# Side-chain requirements for a nanobody against a glutaredoxin family protein

A site made of an exposed strand and a neighbouring helix poses two chemical problems. The strand's backbone needs precisely placed hydrogen-bond partners, while the surrounding leucines, alanines and prolines offer mainly nonpolar surface that must be matched by shape. Here the site belonged to a glutaredoxin family protein from Chloroflexota, and the binder was a nanobody. All structures and changes in binding described below were predicted by computation, and none was observed experimentally.

Target sequence: MMQVTLYSKPGCMLCDELKAILTELQAELDELELTINERNIEADAEDFARYRYLIPVLDLEEGGLLYPPHTWATVRNALIAAHRQAS

Starting nanobody: QVQLVESGGGSVQAGGSLRLSCAASGQTDDILTMGWFRQAPGKEREGVAALLIGYGRTYYADSVKGRFTVSLDNAKNTVYLQMNSLKPEDTALYYCAAADAAYAPGLIEEYYDYWGQGTQVTVSA

Backbone model:
Amino acid sequence: MMQVTLYSKPGCMLCDELKAILTELQAELDELELTINERNIEADAEDFARYRYLIPVLDLEEGGLLYPPHTWATVRNALIAAHRQAS
Amino acid sequence: QVQLVESGGGSVQAGGSLRLSCAASGQTDDILTMGWFRQAPGKEREGVAALLIGYGRTYYADSVKGRFTVSLDNAKNTVYLQMNSLKPEDTALYYCAAADAAYAPGLIEEYYDYWGQGTQVTVSA
Repeated sequence: MMQVTLYSKPGCMLCDELKAILTELQAELDELELTINERNIEADAEDFARYRYLIPVLDLEEGGLLYPPHTWATVRNALIAAHRQAS
Repeated sequence: QVQLVESGGGSVQAGGSLRLSCAASGQTDDILTMGWFRQAPGKEREGVAALLIGYGRTYYADSVKGRFTVSLDNAKNTVYLQMNSLKPEDTALYYCAAADAAYAPGLIEEYYDYWGQGTQVTVSA
């Protein structure tokens, strides 16, 4: 079971694109049992201060953070590597 | 395809300094993270320092913080590792690595796609 957090905000087109990539990979890599948690940075002052100029940011927990730019290939590789490192 | 070539390794007495270089060539436009790793005899390879290209952020292992500095020369596609106040514990084979994504802190070797051959650093007491 793998948990990731997507730091985003409403109206962010690049955030919507990353969410779509993650949803597709969740289905393709079902062995990861990927859970996608979405956090709106506008709802938390610390998140906003930290990520306002960086979103969309993918938090891989122990695997660290993945900053833009995001592509299907880079996100896929990051998920696989984070899963492998945690095992 | 990216090629990485390290240089600058050698022998030095404790307290001394060395500067490692890593020249990148090939399809370097997509590289977003450069890192330095090391492997001492009988130990696992560990992350030492990393640099996020474009963001200007650097990260260091606790064991080298304040002594080592990673930097980039954009004009030469070359990453440096300045190693000061060297200790015998820093003796290792040092590797340069590169990735096509922006990892923070970038000290986990599984995230890197391209690796150099390594350069030996030996620090005598």

Numbering is sequential along each chain and follows no antibody scheme. Each variant was made from, and compared with, the baseline, meaning the best design up to that point. All edits were in the binder, within its three binding loops, CDR1 to CDR3.

## CDR3 along the target strand

The first variant, p.Ala104Val/p.Ile108Arg, altered CDR3, where Ala104 shared a backbone hydrogen bond with target Leu65 and touched Tyr67, and Ile108 lay against target Gly63 and Gln85. The predicted interaction lost much of its strength against the baseline. No reliable pose emerged. Branching beside the strand pairing, or the new charge, may have been responsible.

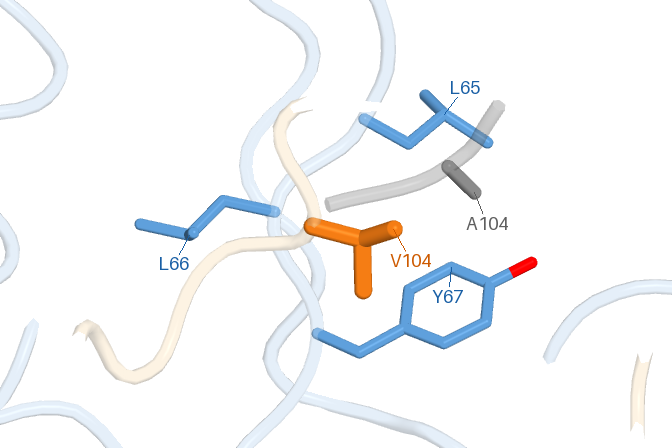
The p.Ala104Val edit laid onto the baseline pose, with the old side chain gray, the new one orange, and target Leu65, Leu66 and Tyr67 blue. In every panel, a dashed line is a polar contact in that particular model; the text counts only contacts that most of the models share.

The edit p.Tyr103Ile replaced a CDR3 ring that rested on target Leu66 and Ala78. This variant was predicted to bind less strongly than the baseline. Its placement was uncertain, but in this setting the ring may have helped to bridge strand and helix.

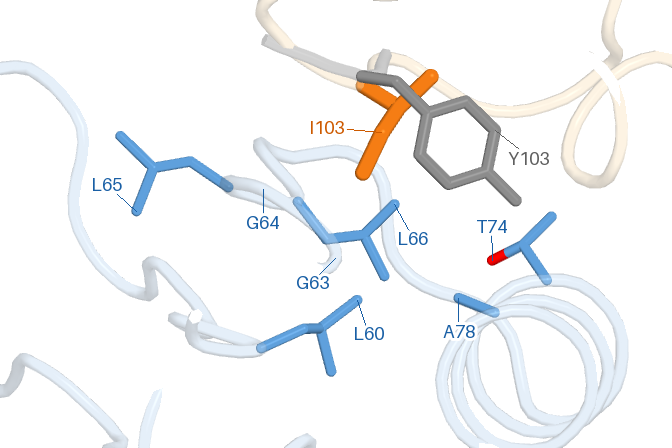
The p.Tyr103Ile edit beside target Leu65, Leu66 and Ala78.

In p.Tyr59Val/p.Ile108Tyr/p.Tyr111Leu, Ile108 changed along with two tyrosines. Tyr59 of CDR2 only grazed target Tyr67, whereas Tyr111 of CDR3 hydrogen-bonded to the backbone of target Gly63 and covered Ala81 and Ala82. The binder ended up with far worse predicted binding. With no dependable pose, the loss could not be assigned to one edit.

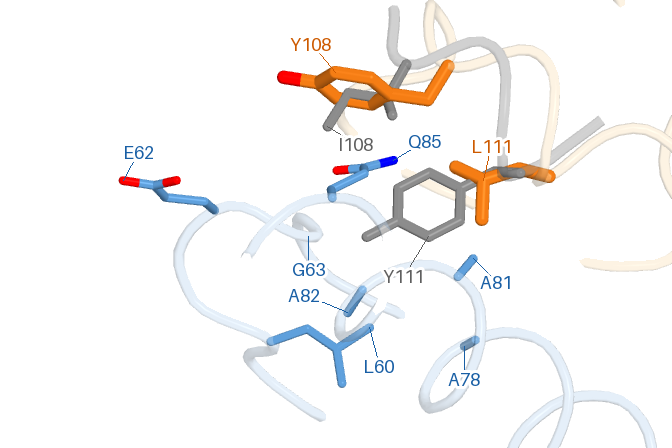
The p.Ile108Tyr/p.Tyr111Leu edits near target Gly63, Ala81 and Gln85.

## The helix face and the patch around target Tyr67

The variant p.Leu32Ser/p.Tyr111Gln put polar side chains in place of CDR1 Leu32, which touched target Pro69, and the Tyr111 ring on the target helix. Its computed interaction was much weaker than the baseline's. The pose was unresolved, and lost nonpolar contact was one possible cause.

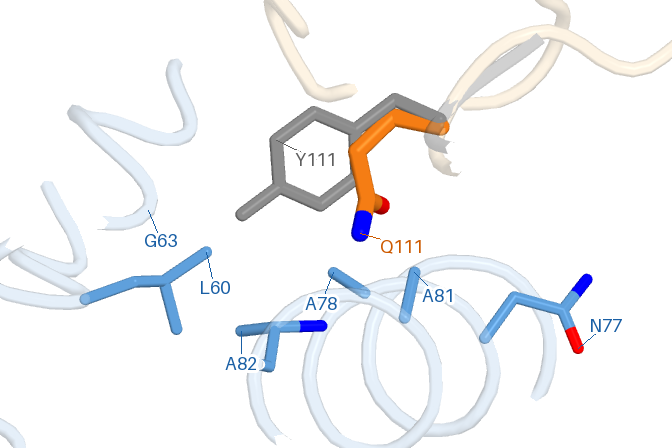
The p.Tyr111Gln edit on the baseline pose, near target Gly63, Ala81 and Ala82.

The edits p.Leu52Phe/p.Ile108Leu/p.Glu110Asp involved CDR2 Leu52, which lay against target Tyr67, and two CDR3 residues that met target Gln85. The variant was predicted to bind far less strongly and could not be placed reliably. Each edit preserved broad chemical character, which suggested that shape mattered at one or more of these positions.

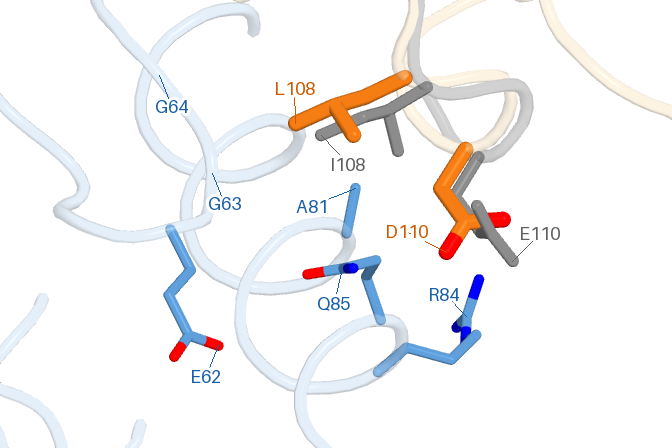
The p.Ile108Leu/p.Glu110Asp edits on the baseline pose, near target Gly63 and Gln85.

With p.Tyr111Asn, the ring spanning target Gly63, Ala81 and Ala82 was the only thing changed. Predicted binding ended up about as good as before, and the baseline was kept. Asn111 merely brushed target Gly63, so the tyrosine's contacts apparently brought little net benefit. This cast suspicion on the edits that had accompanied earlier changes at position 111.

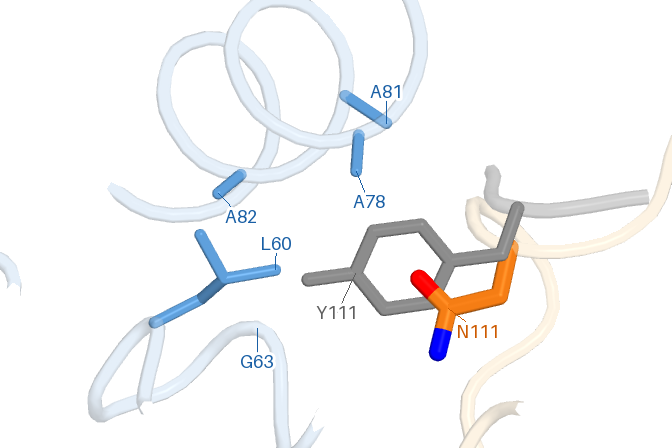
The p.Tyr111Asn edit beside target Gly63, Ala81 and Ala82.

The edit p.Leu52His exchanged the leucine on target Tyr67 for a polar ring. The modelled interaction lost a great deal of strength, and no credible pose remained. Histidine is flatter than leucine and costlier to remove from water, and either property might have spoiled the fit.

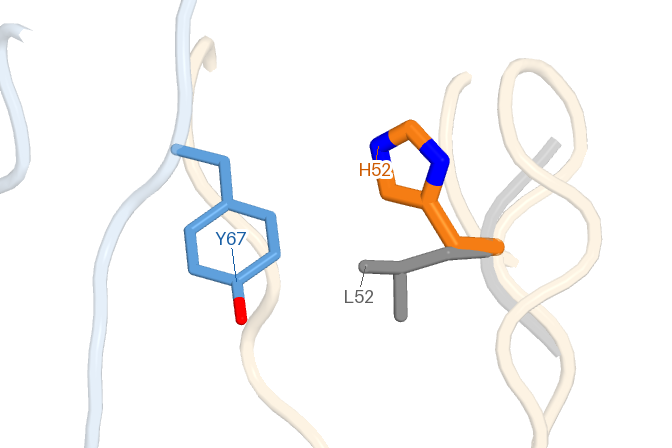
The p.Leu52His edit on the baseline pose, beside target Tyr67.

In p.Leu32Ile, the leucine touching target Pro69 became its isomer. The variant was predicted to bind far less strongly than the baseline. No trustworthy pose explained so large an effect, although moving the branch nearer the backbone could have disturbed CDR1.

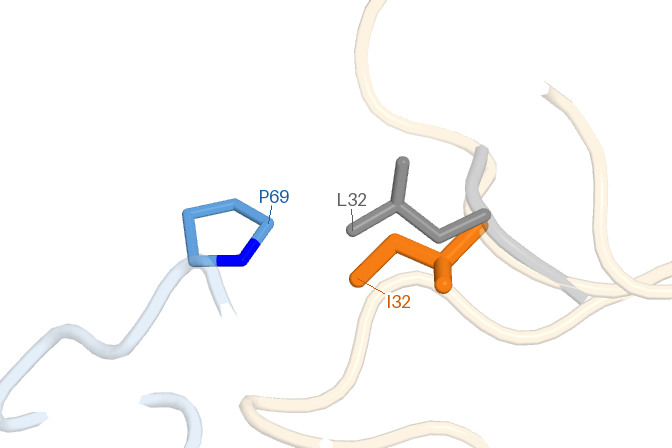
The p.Leu32Ile edit on the baseline pose, beside target Pro69.

The pair p.Leu52Asn/p.Tyr111Leu changed one contact with target Tyr67 and another with the target helix. Computed binding ended up far worse, with the pose undetermined. Since position 111 had tolerated asparagine and position 52 had not tolerated histidine, losing Leu52 was the likelier cause.

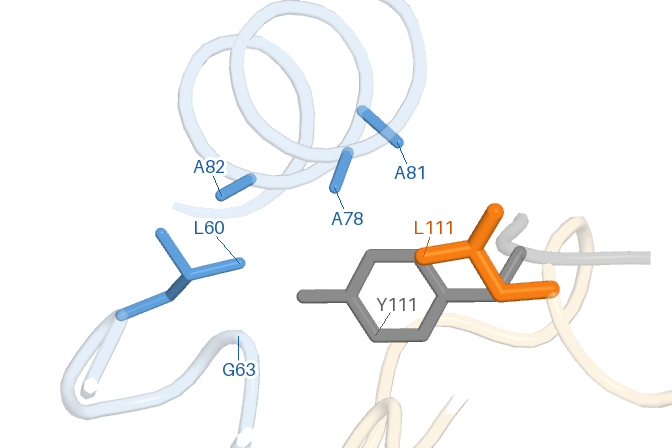
The p.Tyr111Leu edit near target Leu60, Gly63 and Ala81.

## The CDR2 and CDR3 flanks

The edit p.Arg57Phe replaced a CDR2 arginine that both lay against target Tyr67 and hydrogen-bonded to it. The predicted interaction gained strength, and this variant became the baseline. Phe57 gave up the hydrogen bond but contacted target Leu54 as well as Tyr67. An uncharged ring probably suited this largely nonpolar patch better than a flexible, charged chain.

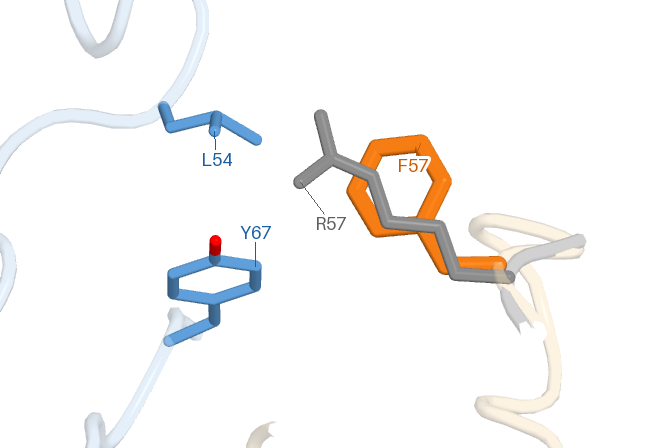
The p.Arg57Phe edit beside target Leu54 and Tyr67.

In p.Ile108Thr/p.Glu110Gly/p.Tyr111Phe, both residues touching target Gln85 were shortened, and Tyr111 lost the hydroxyl available to target Gly63. The variant was predicted to bind about as strongly as the baseline and was not retained. Thr108 and Gly110 made only marginal contact, while Phe111 lost the hydrogen bond and added target Ala78 to the ring's contacts. Gains and losses may have cancelled.

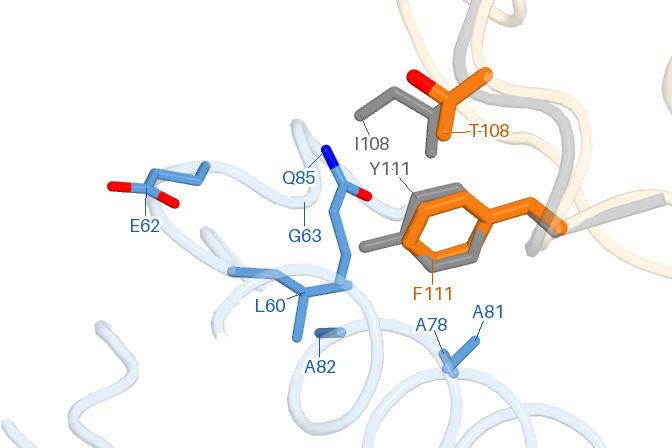
The p.Ile108Thr/p.Tyr111Phe edits near target Leu60, Ala78 and Gln85.

The variant p.Tyr55Ala/p.Ala104Ile removed a CDR2 ring that touched target Leu54, Tyr67 and Pro68 and hydrogen-bonded to that proline's backbone. It also enlarged the alanine paired with target Leu65. Predicted binding ended up far worse, without a reliable pose. Either the missing ring or crowding at the strand could have accounted for this.

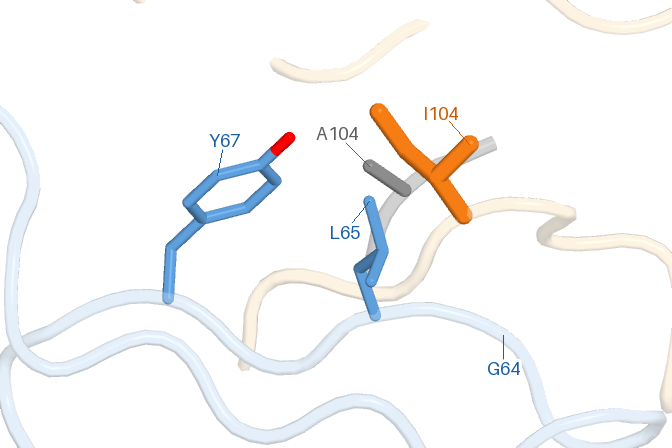
The p.Ala104Ile edit beside target Gly64, Leu65 and Tyr67.

## CDR3 between strand and helix

The edits p.Asp100His/p.Tyr103Ile/p.Tyr111Phe all fell in CDR3. Asp100 grazed target Thr74, Tyr103 met target Leu66 and Ala78, and Tyr111 touched target Leu60, Gly63, Ala81 and Ala82. The computed interaction gained strength, and all three edits entered the baseline. His100 still only grazed target Thr74, and binder Ala101 lost its contact there. Ile103 lay along target Gly64, Leu65 and Leu66, while Phe111 took over contact with target Ala78. That handover may explain why isoleucine was now acceptable, although no single edit could be credited.

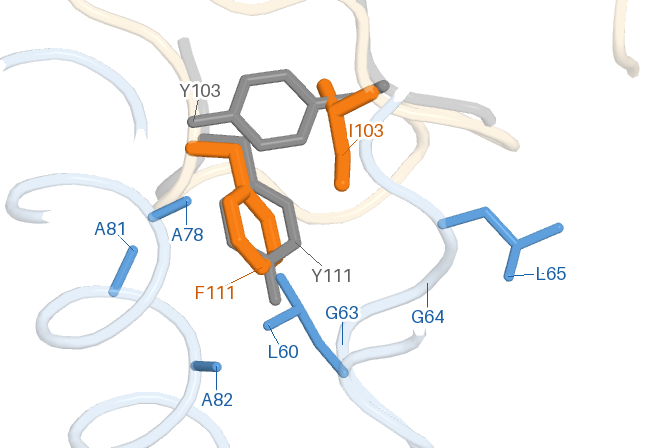
The p.Tyr103Ile/p.Tyr111Phe edits near target Leu60, Leu65 and Ala78.

In p.Ile108Gly/p.Phe111Glu, the side chain on target Gly63 and Gln85 was deleted, and the ring on target Leu60 and the helix alanines became an acid. The variant was predicted to bind far less strongly. Its pose was unresolved, but a carboxylate would probably be costly to bury there, and glycine may have loosened the loop.

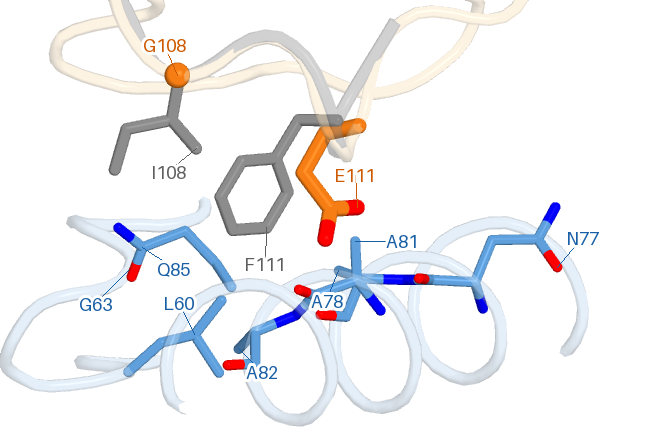
The p.Ile108Gly/p.Phe111Glu edits on the baseline pose, near target Leu60, Ala81 and Gln85.

The edit p.His100Thr changed a residue that scarcely reached target Thr74. The binder ended up with worse predicted binding. Thr100 made the same marginal contact, so the contacts did not explain the preference for histidine.

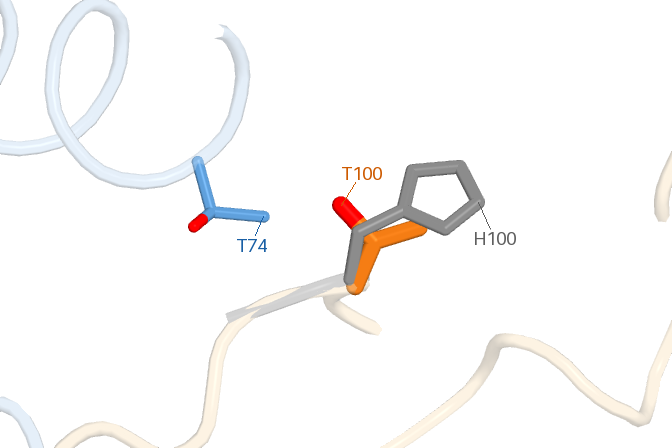
The p.His100Thr edit beside target Thr74.

The variant p.Ala99Ser/p.Glu110Gly altered Ala99, which had no persistent target contact, and Glu110, which now rested on target Ala81 and Gln85. The modelled interaction gained strength, and both edits were carried forward. Ser99 likewise made no lasting contact, and Gly110 only brushed target Ala81. Ile103 lost contact with target Gly64 and Leu65, as did Ile108 with target Gly63. The contacts thus offered no explanation, and an effect on loop conformation remained a conjecture.

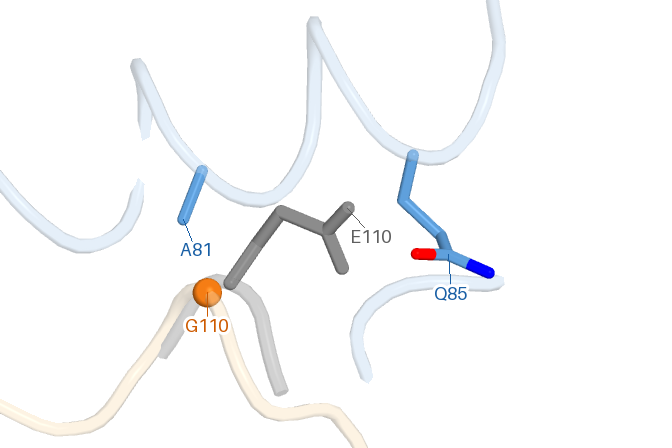
The p.Glu110Gly edit beside target Ala81 and Gln85.

The edit p.Ile103Tyr restored the original ring where isoleucine touched target Leu66. This variant was predicted to bind less strongly than the baseline. Binder Ala101 regained target Thr74, but Tyr103 did not recover its original partners, instead lying on target Gly63 and Gly64 and hydrogen-bonding to the Gly63 backbone. As the opposite edit had also been unfavorable at the start, the preference here apparently depended on the rest of the binder.

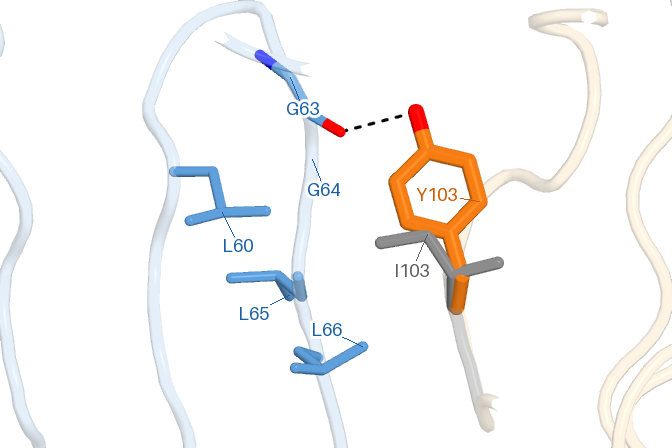
The p.Ile103Tyr edit near target Gly63, Gly64 and Leu66.

With p.Phe111Tyr, a hydroxyl was added to the ring that contacted target Leu60, Gly63, Ala78, Ala81 and Ala82. Predicted binding ended up worse. Tyr111 regained its hydrogen bond to the target Gly63 backbone, and Ile103 regained target Leu65, but the ring lost target Leu60 and Ala82. The hydrogen bond probably did not repay the poorer nonpolar fit.

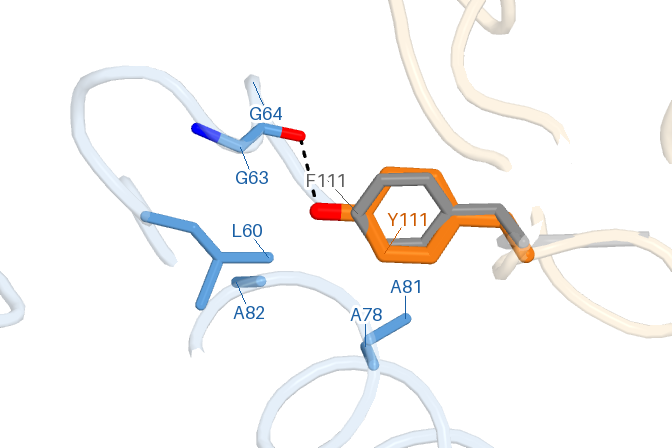
The p.Phe111Tyr edit near target Leu60, Gly63 and Ala82.

## The interface as a whole

The best design carried p.Arg57Phe/p.Ala99Ser/p.Asp100His/p.Tyr103Ile/p.Glu110Gly/p.Tyr111Phe. It was predicted to bind far better than the starting nanobody, and its interface was modelled with confidence.

Final sequence: QVQLVESGGGSVQAGGSLRLSCAASGQTDDILTMGWFRQAPGKEREGVAALLIGYGFTYYADSVKGRFTVSLDNAKNTVYLQMNSLKPEDTALYYCAASHAAIAPGLIEGFYDYWGQGTQVTVSA

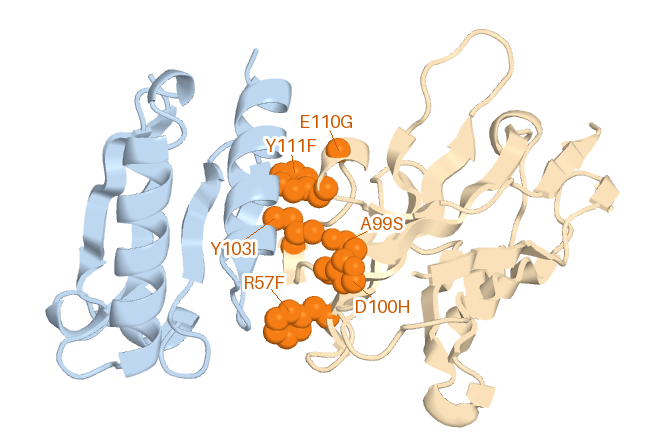
The whole final complex, with the target pale blue, the binder pale orange, and side chains that differ from the start as orange spheres.

The predictions favored a binder that paired its backbone with the target strand and flanked that pairing with nonpolar side chains. Binder Ala102 and Ala104 supplied the backbone hydrogen bonds, to target Tyr67 and Leu65 respectively. On one side, binder Leu52, Tyr55 and Phe57 gathered around target Tyr67, with Leu32 on target Pro69. On the other, binder Phe111 fitted against target Leu60 and the helix alanines, and Ile108 met target Gln85. In the remodelled CDR3, isoleucine was preferred to tyrosine at 103 and histidine to threonine at 100, while Ser99 and Gly110 were supported only as a pair.

The predictions argued against replacing binder Leu32 or Leu52, even with similar residues. On the weaker evidence of combined edits, they also disfavored branched side chains at 104, removal of the Tyr55 ring, and charge at 108 or 111. At binder positions 57 and 111, they favored phenylalanine over the original side chain, even at the cost of a hydrogen bond.